# Recognition of translation initiation factor IF-1 by an antibody Fv

A phenylalanine in a loop of translation initiation factor IF-1 is the landmark of this binding site. Both antibody chains meet it, and around it lie β-strands bearing a mixture of hydrophobic and charged side chains.

Target sequence: MKDNVIVVEGEVIENLPNTLFKVKLFNSEKVILCYLSGKMRKNYIKILPGDKIRAEITPYDLNRGRIVYRI

Starting design: VH: QVQLVQSGAEVKKPGSSVKVSCKASGGTNKYYSISWVRQAPGQGLEYLGYILMYFLSSNYNEKFKGRVTITADKSTSTAYMELSSLRSEDTAVYYCARKDTYKRGGKIQLYVWGQGTMVTVSS VL: DVVMTQSPLSLPVTLGQPASISCRSSQSLVDVLGDNMLNWFQQRPGQSPRRLIYKASNRASGVPDRFSGSGSGTDFTLKISRVEAEDVGVYYCMQDVDIIDTFGQGTKLEIK

In silico complex, binder last:
């Protein structure tokens, strides 16, 4: 799960049902669907539109990511 | 095996623009960033910004927003940094540096620097 | 921005003696995985920088074992156990926990 991931950064543009987030990569047209990492959920980290975040995606699905850090 | 080769030195007048290229070669990983860092004579290192090569996603140091544009051509593995409205204070060596954004087994990839490009701004 | 502060800025050392360089950050460099995202770079005269240490304590490939890094959170140290002539240059710490990387001011190591 933590192996073979691609690190990306972007801005949250929309909160979705079931604790999902649309994230637009900085200065690009790429939008990915993200969820919070288990560690961030355990720490009750709140994510709002406009927040800058770091996410991990796999090479097998470049449209889904796991948020691992709020800047 | 990874190498970064930068374009040659430039002499520019105040108020003009400069565009420095950085061509990446070697390696098999396509998920990396090219960062731009400058060093004025006798001074430390100053970060300008980065571009993710695969996604063409970029961001900039706030100090340089409005004057710096970082772009890339994926097909040639070349990143570009353009600095506009040049002043004498912009005289520096401009480096590109590559950081792989793909983690393998949680290991950090190598951080490789180009040879540097001297940009001199004088009247 | 994350501010990185090095001390000392100038470090004259006798050959064969140890050297120690401190780096402090204005905020924690610990990422969500618990890693300290602190790098050390060496820039020899007339050369591009090269990485010595990543994640605070891991030596990069080809770096002699006389170089070591330690620290966590906001306080970090680079140590050279016995300084050699080839170690002359400027040493920089750099954080890559934030979107925009930032460097310390540099520490110039000289042989006295």
């Amino acid at each position: 799960m933590k192996d073979n991931v691609i690190v990306v950064e972007g801005e949250v543009i929309e909160n979705l049902p079931n604790t999902l987030f649309k994230v637009k990569l900085f200065n690009s047209e790429k939008v990915i669907l993200c969820y919070l990492s288990g560690k961030m959920r355990k720490n009750y980290i709140k994510i709002l539109p406009g927040d800058k975040i770091r996410a991990e995606i796999t090479p097998y699905d470049l449209n889904r990511g796991r948020i691992v850090y709020r800047i | 095996q990874v190498q970064l080769v930068q374009s040659g030195a430039e002499v520019k007048k105040p108020g003009s623009s400069v565009k420095v290229s950085c061509k990446a070669s070697g390696g098999t990983n396509k998920y990396y960033s090219i960062s731009w860092v400058r060093q004025a004579p006798g001074q430390g290192l100053e970060y300008l910004g980065y571009i993710l090569m695969y996604f063409l996603s970029s961001n900039y140091n706030e100090k340089f927003k409005g004057r710096v544009t970082i772009t890339a051509d994926k097909s040639t593995s070349t990143a570009y940094m353009e600095l506009s409205s040049l002043r004498s204070e912009d005289t520096a060596v401009y480096y590109c540096a590559r950081k792989d954004t793909y983690k393998r087994g949680g290991k950090i990839q190598l951080y490789v620097w180009g040879q540097g490009t001297m940009v001199t701004v004088s009247s | 921005d994350v501010v990185m502060t090095q001390s000392p800025l100038s470090l004259p050392v006798t050959l064969g003696q140890p050297a120690s360089i401190s780096c402090r950050s204005s905020q924690s460099l610990v990422d969500v995985l618990g890693d300290n995202m602190l790098n050390w770079f060496q820039q020899r005269p007339g050369q591009s920088p090269r990485r010595l240490i990543y994640k605070a304590s891991n030596r990069a490939s080809g770096v002699p074992d006389r170089f070591s890094g330690s620290g966590s959170g906001t306080d970090f140290t680079l140590k050279i156990s016995r300084v050699e002539a080839e170690d002359v240059g400027v040493y920089y710490c750099m954080q890559d926990v934030d979107i925009i990387d930032t460097f310390g001011q540099g520490t110039k190591l000289e042989i006295k």

Every structure and outcome here reflects a computed view of the interface, and none comes from an experiment. Numbering runs sequentially along each chain, without an antibody numbering scheme. Binder residues are marked heavy or light; all others, such as that phenylalanine, Phe26, belong to the target. Each design is made from and compared with the baseline, the best design so far.

## 1. Heavy S57L, K103V and G105M

Heavy Ser57, in CDR-H2, hydrogen-bonds to the Phe26 backbone. In CDR-H3, heavy Lys103 pairs its backbone with Asn4 and Val5, lies against Val5 and Val7, and forms a salt bridge with Glu56, while heavy Gly105 grazes Asp3 and Asn4.

Predicted binding is far weaker, and the baseline stands. The complex has no reliable geometry. Losing the serine's hydroxyl and the lysine's charge could both matter, but the mutations cannot be judged separately.

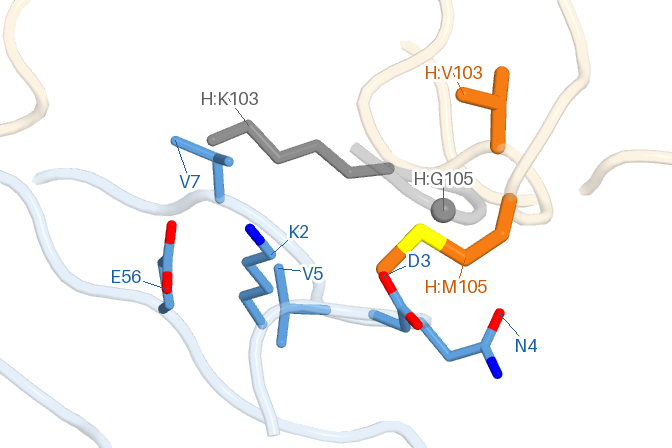
Heavy K103V and G105M overlaid on the baseline pose near target Asn4, Val5 and Glu56, with old side chains gray, new ones orange and target residues blue. Throughout, dashed lines are the polar contacts of just the one model drawn; some don't hold up in repeat predictions, and the text doesn't count them.

## 2. Heavy S57M

Methionine replaces heavy Ser57, removing the hydroxyl that bonds to the Phe26 backbone.

The design is predicted to bind far worse, and its placement is uncertain. A side chain this close to the target's main chain probably has little room to grow, and methionine cannot replace the hydrogen bond.

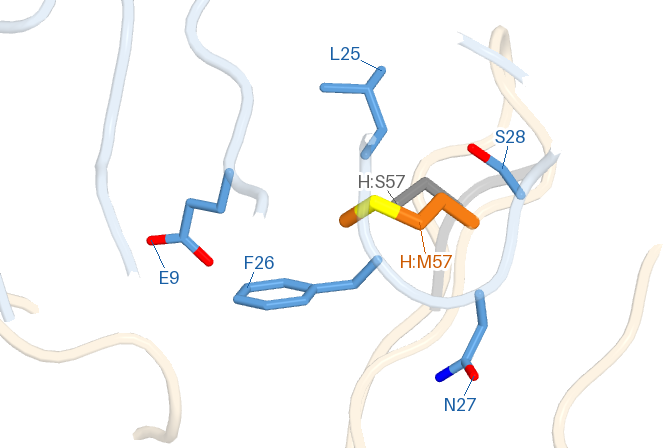
Heavy S57M overlaid on the baseline pose beside target Leu25, Phe26 and Asn27.

## 3. Heavy T101F and Y102N, light V32I

In CDR-H3, heavy Thr101 pairs its backbone with Val7, and heavy Tyr102 rests against Asn4, Val5, Ile6 and Pro59. Light Val32, in CDR-L1, contacts Lys39 and Val68 and bonds to the lysine through its backbone.

Together the mutations make predicted binding much weaker, leaving no dependable pose. Disturbed pairing with the target's N-terminal strand is plausible, though the light-chain mutation may contribute.

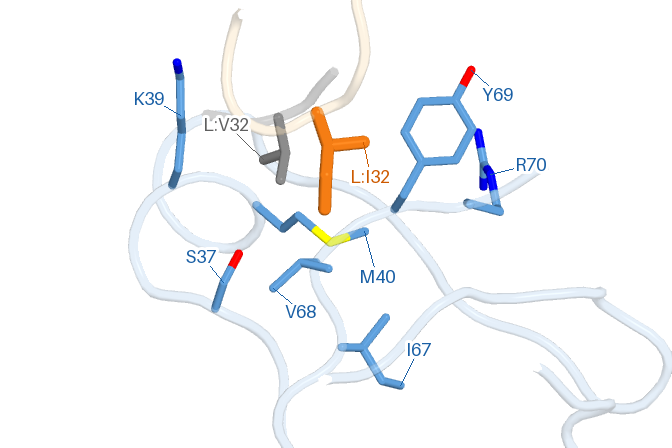
Light V32I overlaid on the baseline pose near target Lys39 and Val68.

## 4. Heavy Y50M, F55L and G105N

In CDR-H2, heavy Tyr50 hydrogen-bonds to Glu9, and heavy Phe55 sits among Val8, Leu25, Lys30 and Ile57. Heavy Gly105 only brushes Asp3 and Asn4.

This combination is predicted to bind far worse. Its contacts cannot be assigned with confidence, but it gives up a hydrogen-bonding hydroxyl and two aromatic rings, any of which could matter.

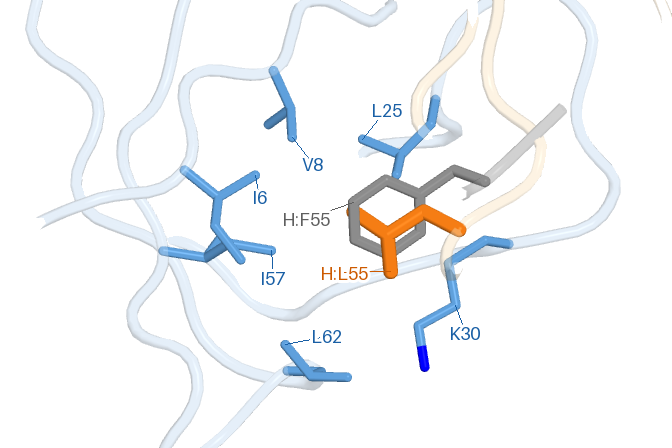
Heavy F55L among target Val8, Leu25, Lys30 and Ile57.

## 5. Heavy F55L, S58P and G105R

Heavy Ser58 uses its backbone to bond with Phe26 and Asn27. It changes along with heavy Phe55, on the hydrophobic patch around Val8, and heavy Gly105, near Asp3.

Predicted binding is much weaker, with no trustworthy arrangement of the partners. Proline lacks an amide hydrogen and restricts the backbone, so it may disrupt pairing with Phe26, although its effect is not isolated.

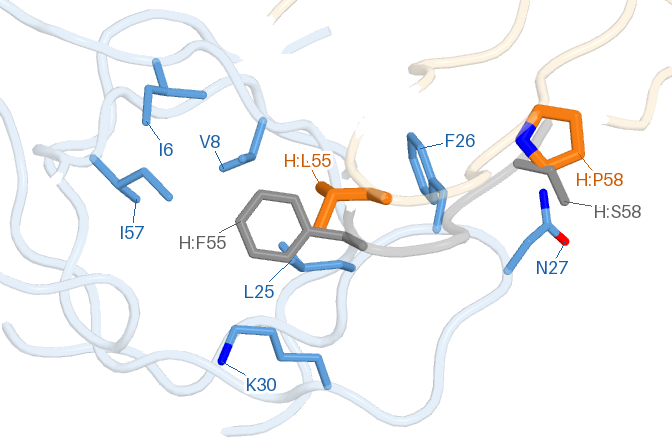
Heavy F55L and S58P with target Val8, Leu25, Phe26 and Asn27.

## 6. Heavy S57A and R104Q, light V97Q

Heavy Ser57 bonds to the Phe26 backbone, and heavy Arg104 skims Asn4. Light Val97, in CDR-L3, leans on Tyr69 and makes a backbone hydrogen bond to Arg54.

The design is predicted to bind worse. Heavy Ala57 contacts Leu25, heavy Gln104 finds no lasting partner, and light Gln97 keeps the Arg54 bond while hydrogen-bonding to Tyr69. The pose shifts, and heavy Lys103 loses its hold on Val5 and Val7, which may outweigh the new contacts.

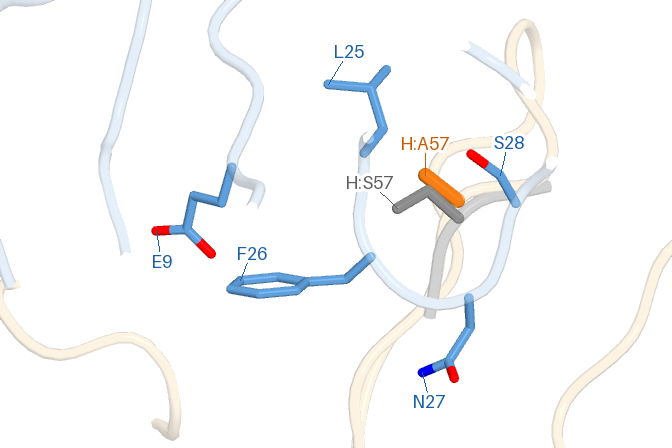
Heavy S57A beside target Leu25 and Phe26.

## 7. Heavy F55I

Isoleucine replaces the ring of heavy Phe55, which spans Val8, Leu25, Lys30 and Ile57.

Predicted binding is weaker. Heavy Ile55 makes only glancing contacts across the patch, and CDR-H3 loses backbone bonds to Val5 and Val7. Hydrophobicity alone seems insufficient: a smaller, branched side chain probably lacks the ring's reach and breadth.

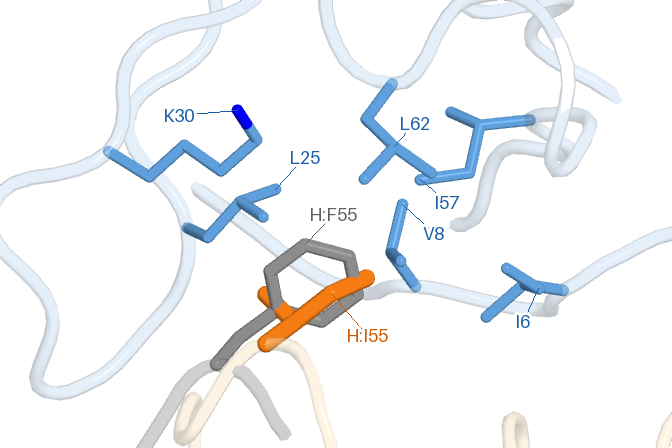
Heavy F55I facing target Val8, Leu25, Lys30 and Ile57.

## 8. Light I99E

Light Ile99, in CDR-L3, nestles among Glu9, Phe26, Lys52 and Ile71. Glutamate puts a negative charge in its place.

The result is far weaker predicted binding and an unresolved pose. Despite the nearby Lys52, a carboxylate would probably pay heavily for shedding water beside Phe26 and Ile71, and Glu9 may repel it.

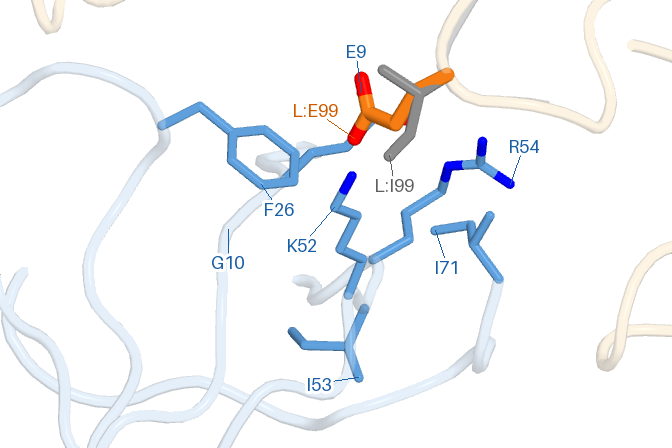
Light I99E overlaid on the baseline pose among target Glu9, Phe26, Lys52 and Ile71.

## 9. Light I99W

Tryptophan brings a large aromatic group to the space that light Ile99 occupies between Phe26 and Ile71.

This design is also predicted to bind far worse and cannot be placed reliably. The indole may be too bulky. Taken with glutamate, it suggests a site that selects for size as well as nonpolar character.

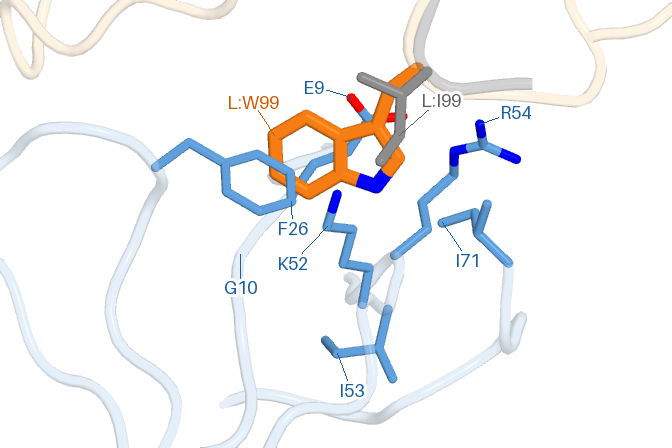
Light I99W overlaid on the baseline pose near target Phe26, Lys52 and Ile71.

## 10. Light L33D, V97Y and D98N

Light Leu33, in CDR-L1, makes marginal contact with Lys39 and Glu56. Light Val97 and light Asp98 both bond to Arg54 through their backbones, and the valine also touches Tyr69.

Predicted binding is stronger, and all three mutations enter the baseline. Both Arg54 bonds persist, light Tyr97 lies against Tyr69, and light Asn98 adds a hydrogen bond to that tyrosine. Heavy Phe55 gains a backbone bond to Ser28. Fuller engagement of Tyr69 may help, while light Asp33 sits near the like charge of Glu56, but the individual effects are not separated.

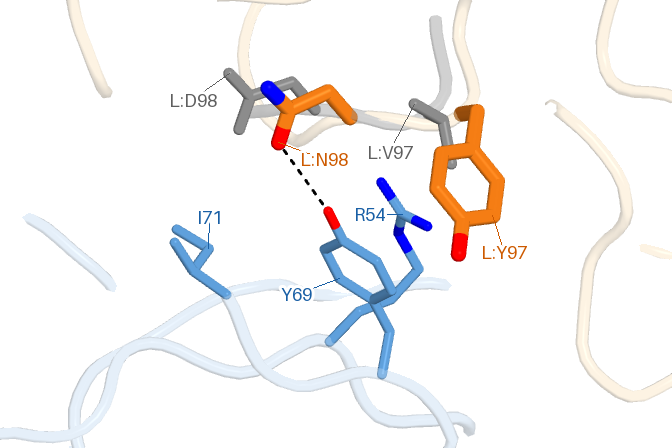
Light V97Y and D98N with target Arg54, Tyr69 and Ile71.

## 11. Heavy F55L

Leucine is now the sole mutation, replacing heavy Phe55, which covers Val8, Leu25, Lys30 and Ile57 and bonds to Ser28.

The design is predicted to bind far worse than the new baseline. Heavy Leu55 retains only Lys30. Contacts rearrange elsewhere, with bonds lost between heavy Tyr50 and Glu9 and between light Asn98 and Arg54. As with isoleucine, an underfilled patch appears to unsettle the wider interface.

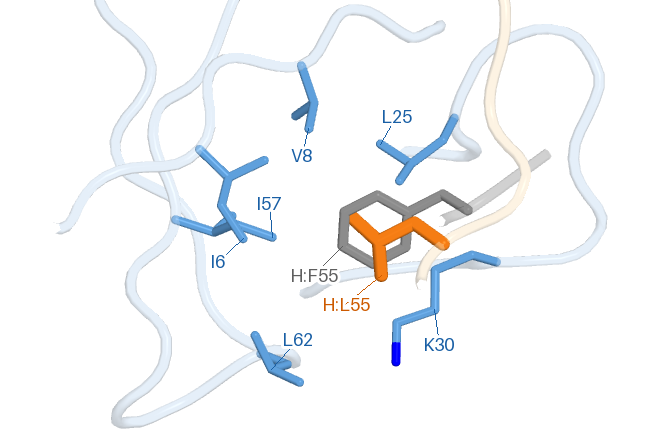
Heavy F55L with target Val8, Leu25, Lys30 and Ile57.

## 12. Heavy T101G

Glycine removes the side chain of heavy Thr101, whose backbone pairs with Val7.

Predicted binding weakens. Heavy Gly101 loses that bond and merely grazes Val5. Although the bond involves only main-chain atoms, β-branched threonine probably favors the extended shape needed to form it, whereas glycine leaves the loop freer.

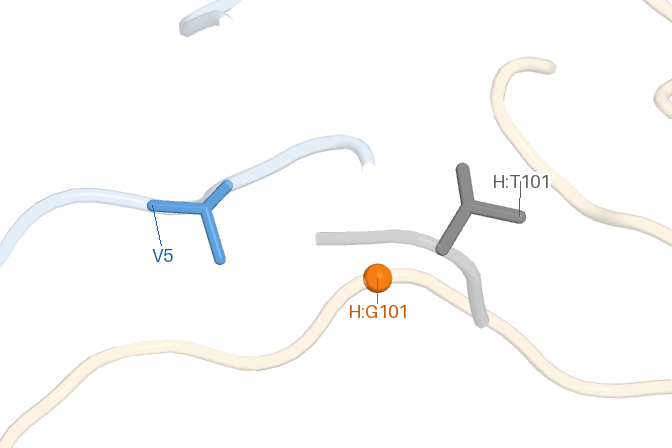
Heavy T101G near target Val5, with the baseline binder overlaid on the new pose.

## 13. Heavy Y102L

Leucine replaces heavy Tyr102, which in the current baseline rests only against Asn4.

This design is predicted to bind better and becomes the baseline. Heavy Leu102 contacts both Asn4 and Val5, and light Ile99 gains contact with Lys52, although heavy Phe55 loses its Ser28 bond. A compact aliphatic side chain may fit more easily along this stretch of the target.

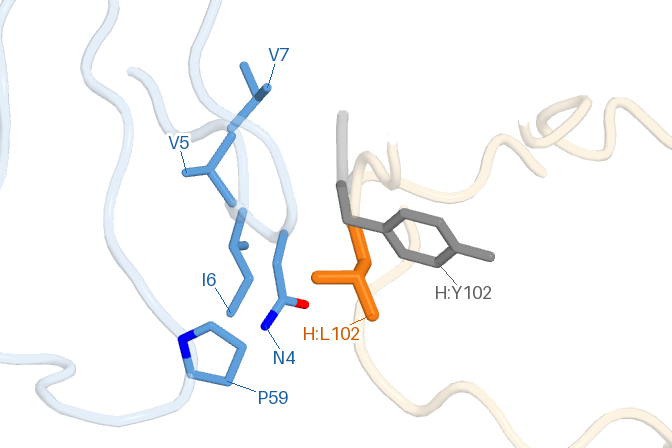
Heavy Y102L alongside target Asn4, Val5 and Ile6.

## 14. Heavy L52E and L102R, light N98D

Three neutral residues become charged. Heavy Leu52 covers Val8, heavy Leu102 contacts Asn4 and Val5, and light Asn98 bonds to Arg54 and Tyr69.

Predicted binding is weaker. In a shifted pose, heavy Glu52 meets Ile6, heavy Arg102 pairs with the Asn4 backbone, and light Asp98 forms a salt bridge with Arg54 and a backbone bond with Met1. CDR-H2, however, loses contacts with Val8, Glu9 and Phe26. The new polar bonds apparently fail to repay those central losses.

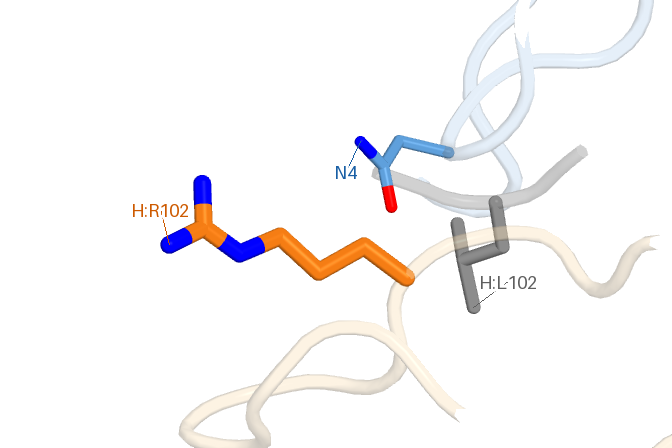
Heavy L102R beside target Asn4, with the baseline binder overlaid on the new pose.

## 15. Light D33S

Light Asp33 lies near the negative Glu56, and in this baseline it also touches Met1 and hydrogen-bonds to its backbone. Serine is shorter and neutral.

The design is predicted to bind worse. Light Ser33 has no persistent target contact, suggesting that the aspartate's reach toward the target's N-terminus is worth more than any repulsion from Glu56 costs.

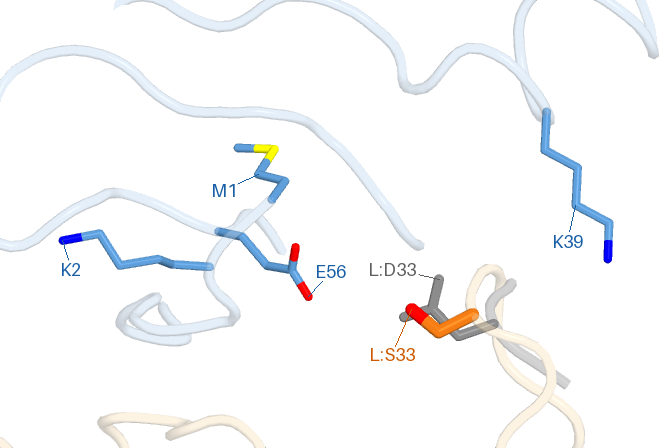
Light D33S with target Met1, Lys2, Lys39 and Glu56.

## 16. Heavy T101G

Glycine again replaces heavy Thr101, the backbone partner of Val7, this time next to heavy Leu102.

Predicted binding is far weaker. Heavy Gly101 only brushes Asn4 and Val5. Some contacts appear elsewhere, but heavy Lys103 loses its Val5 bond and Val7 contact, and light Asn98 releases Tyr69. Added flexibility is again a likely cause, here disturbing more of the strand pairing.

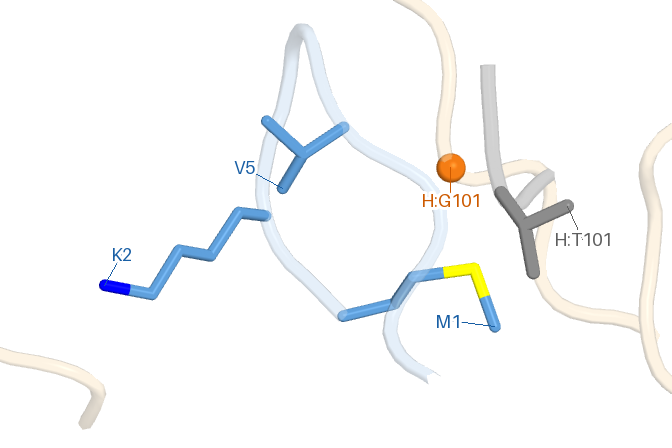
Heavy T101G near target Met1, Lys2 and Val5, with the baseline binder overlaid on the new pose.

## 17. Heavy G105P

Proline replaces heavy Gly105, whose backbone now hydrogen-bonds to Asp3.

The design is predicted to bind better, and the mutation is kept. Heavy Pro105 trades that bond for contact with Lys2, Asp3 and Asn4, while heavy Arg104 settles against Asn4. The ring probably adds contact surface and steadies the loop. Methionine, asparagine and arginine appear here only alongside other mutations, so their own effects remain unknown.

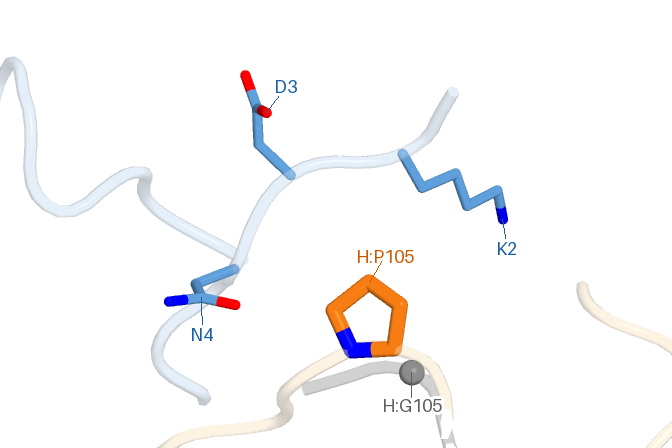
Heavy G105P against target Lys2, Asp3 and Asn4.

## What IF-1 wants from a binder

Design 17 is the best overall and is predicted to bind far better than the starting design. It carries heavy Y102L and G105P with light L33D, V97Y and D98N.

Final design: VH: QVQLVQSGAEVKKPGSSVKVSCKASGGTNKYYSISWVRQAPGQGLEYLGYILMYFLSSNYNEKFKGRVTITADKSTSTAYMELSSLRSEDTAVYYCARKDTLKRPGKIQLYVWGQGTMVTVSS VL: DVVMTQSPLSLPVTLGQPASISCRSSQSLVDVDGDNMLNWFQQRPGQSPRRLIYKASNRASGVPDRFSGSGSGTDFTLKISRVEAEDVGVYYCMQDYNIIDTFGQGTKLEIK

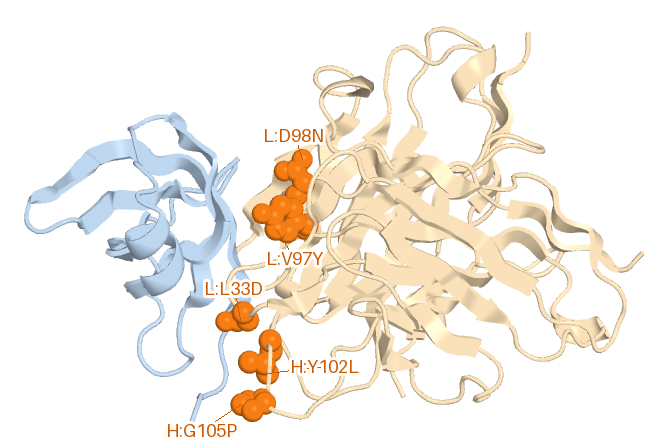
The final complex, with the target pale blue, the binder pale orange and side chains that differ from the start as orange spheres.

The predictions favor two well-fitted hydrophobic anchors: phenylalanine at heavy 55, over Val8, Leu25 and Ile57, and isoleucine at light 99, beside Phe26 and Ile71. Around them, the best design keeps heavy Ser57 and heavy Ser58 bonded to the Phe26 loop, heavy Tyr50 bonded to Glu9, and heavy Leu52 against Val8.

Along the target's N-terminal strand, they favor backbone pairing through heavy Thr101 and heavy Lys103, with the lysine also reaching Glu56. Proline suits heavy 105 and leucine suits heavy 102, although the leucine is not among the final model's main contacts. Light Tyr97 and light Asn98, introduced together, engage Arg54 and Tyr69. At light 33, aspartate is preferred to serine and ends up in a salt bridge with Lys2.

The predictions argue against smaller aliphatic residues at heavy 55, a long side chain at heavy 57, glycine at heavy 101, and negative charge or great bulk at light 99.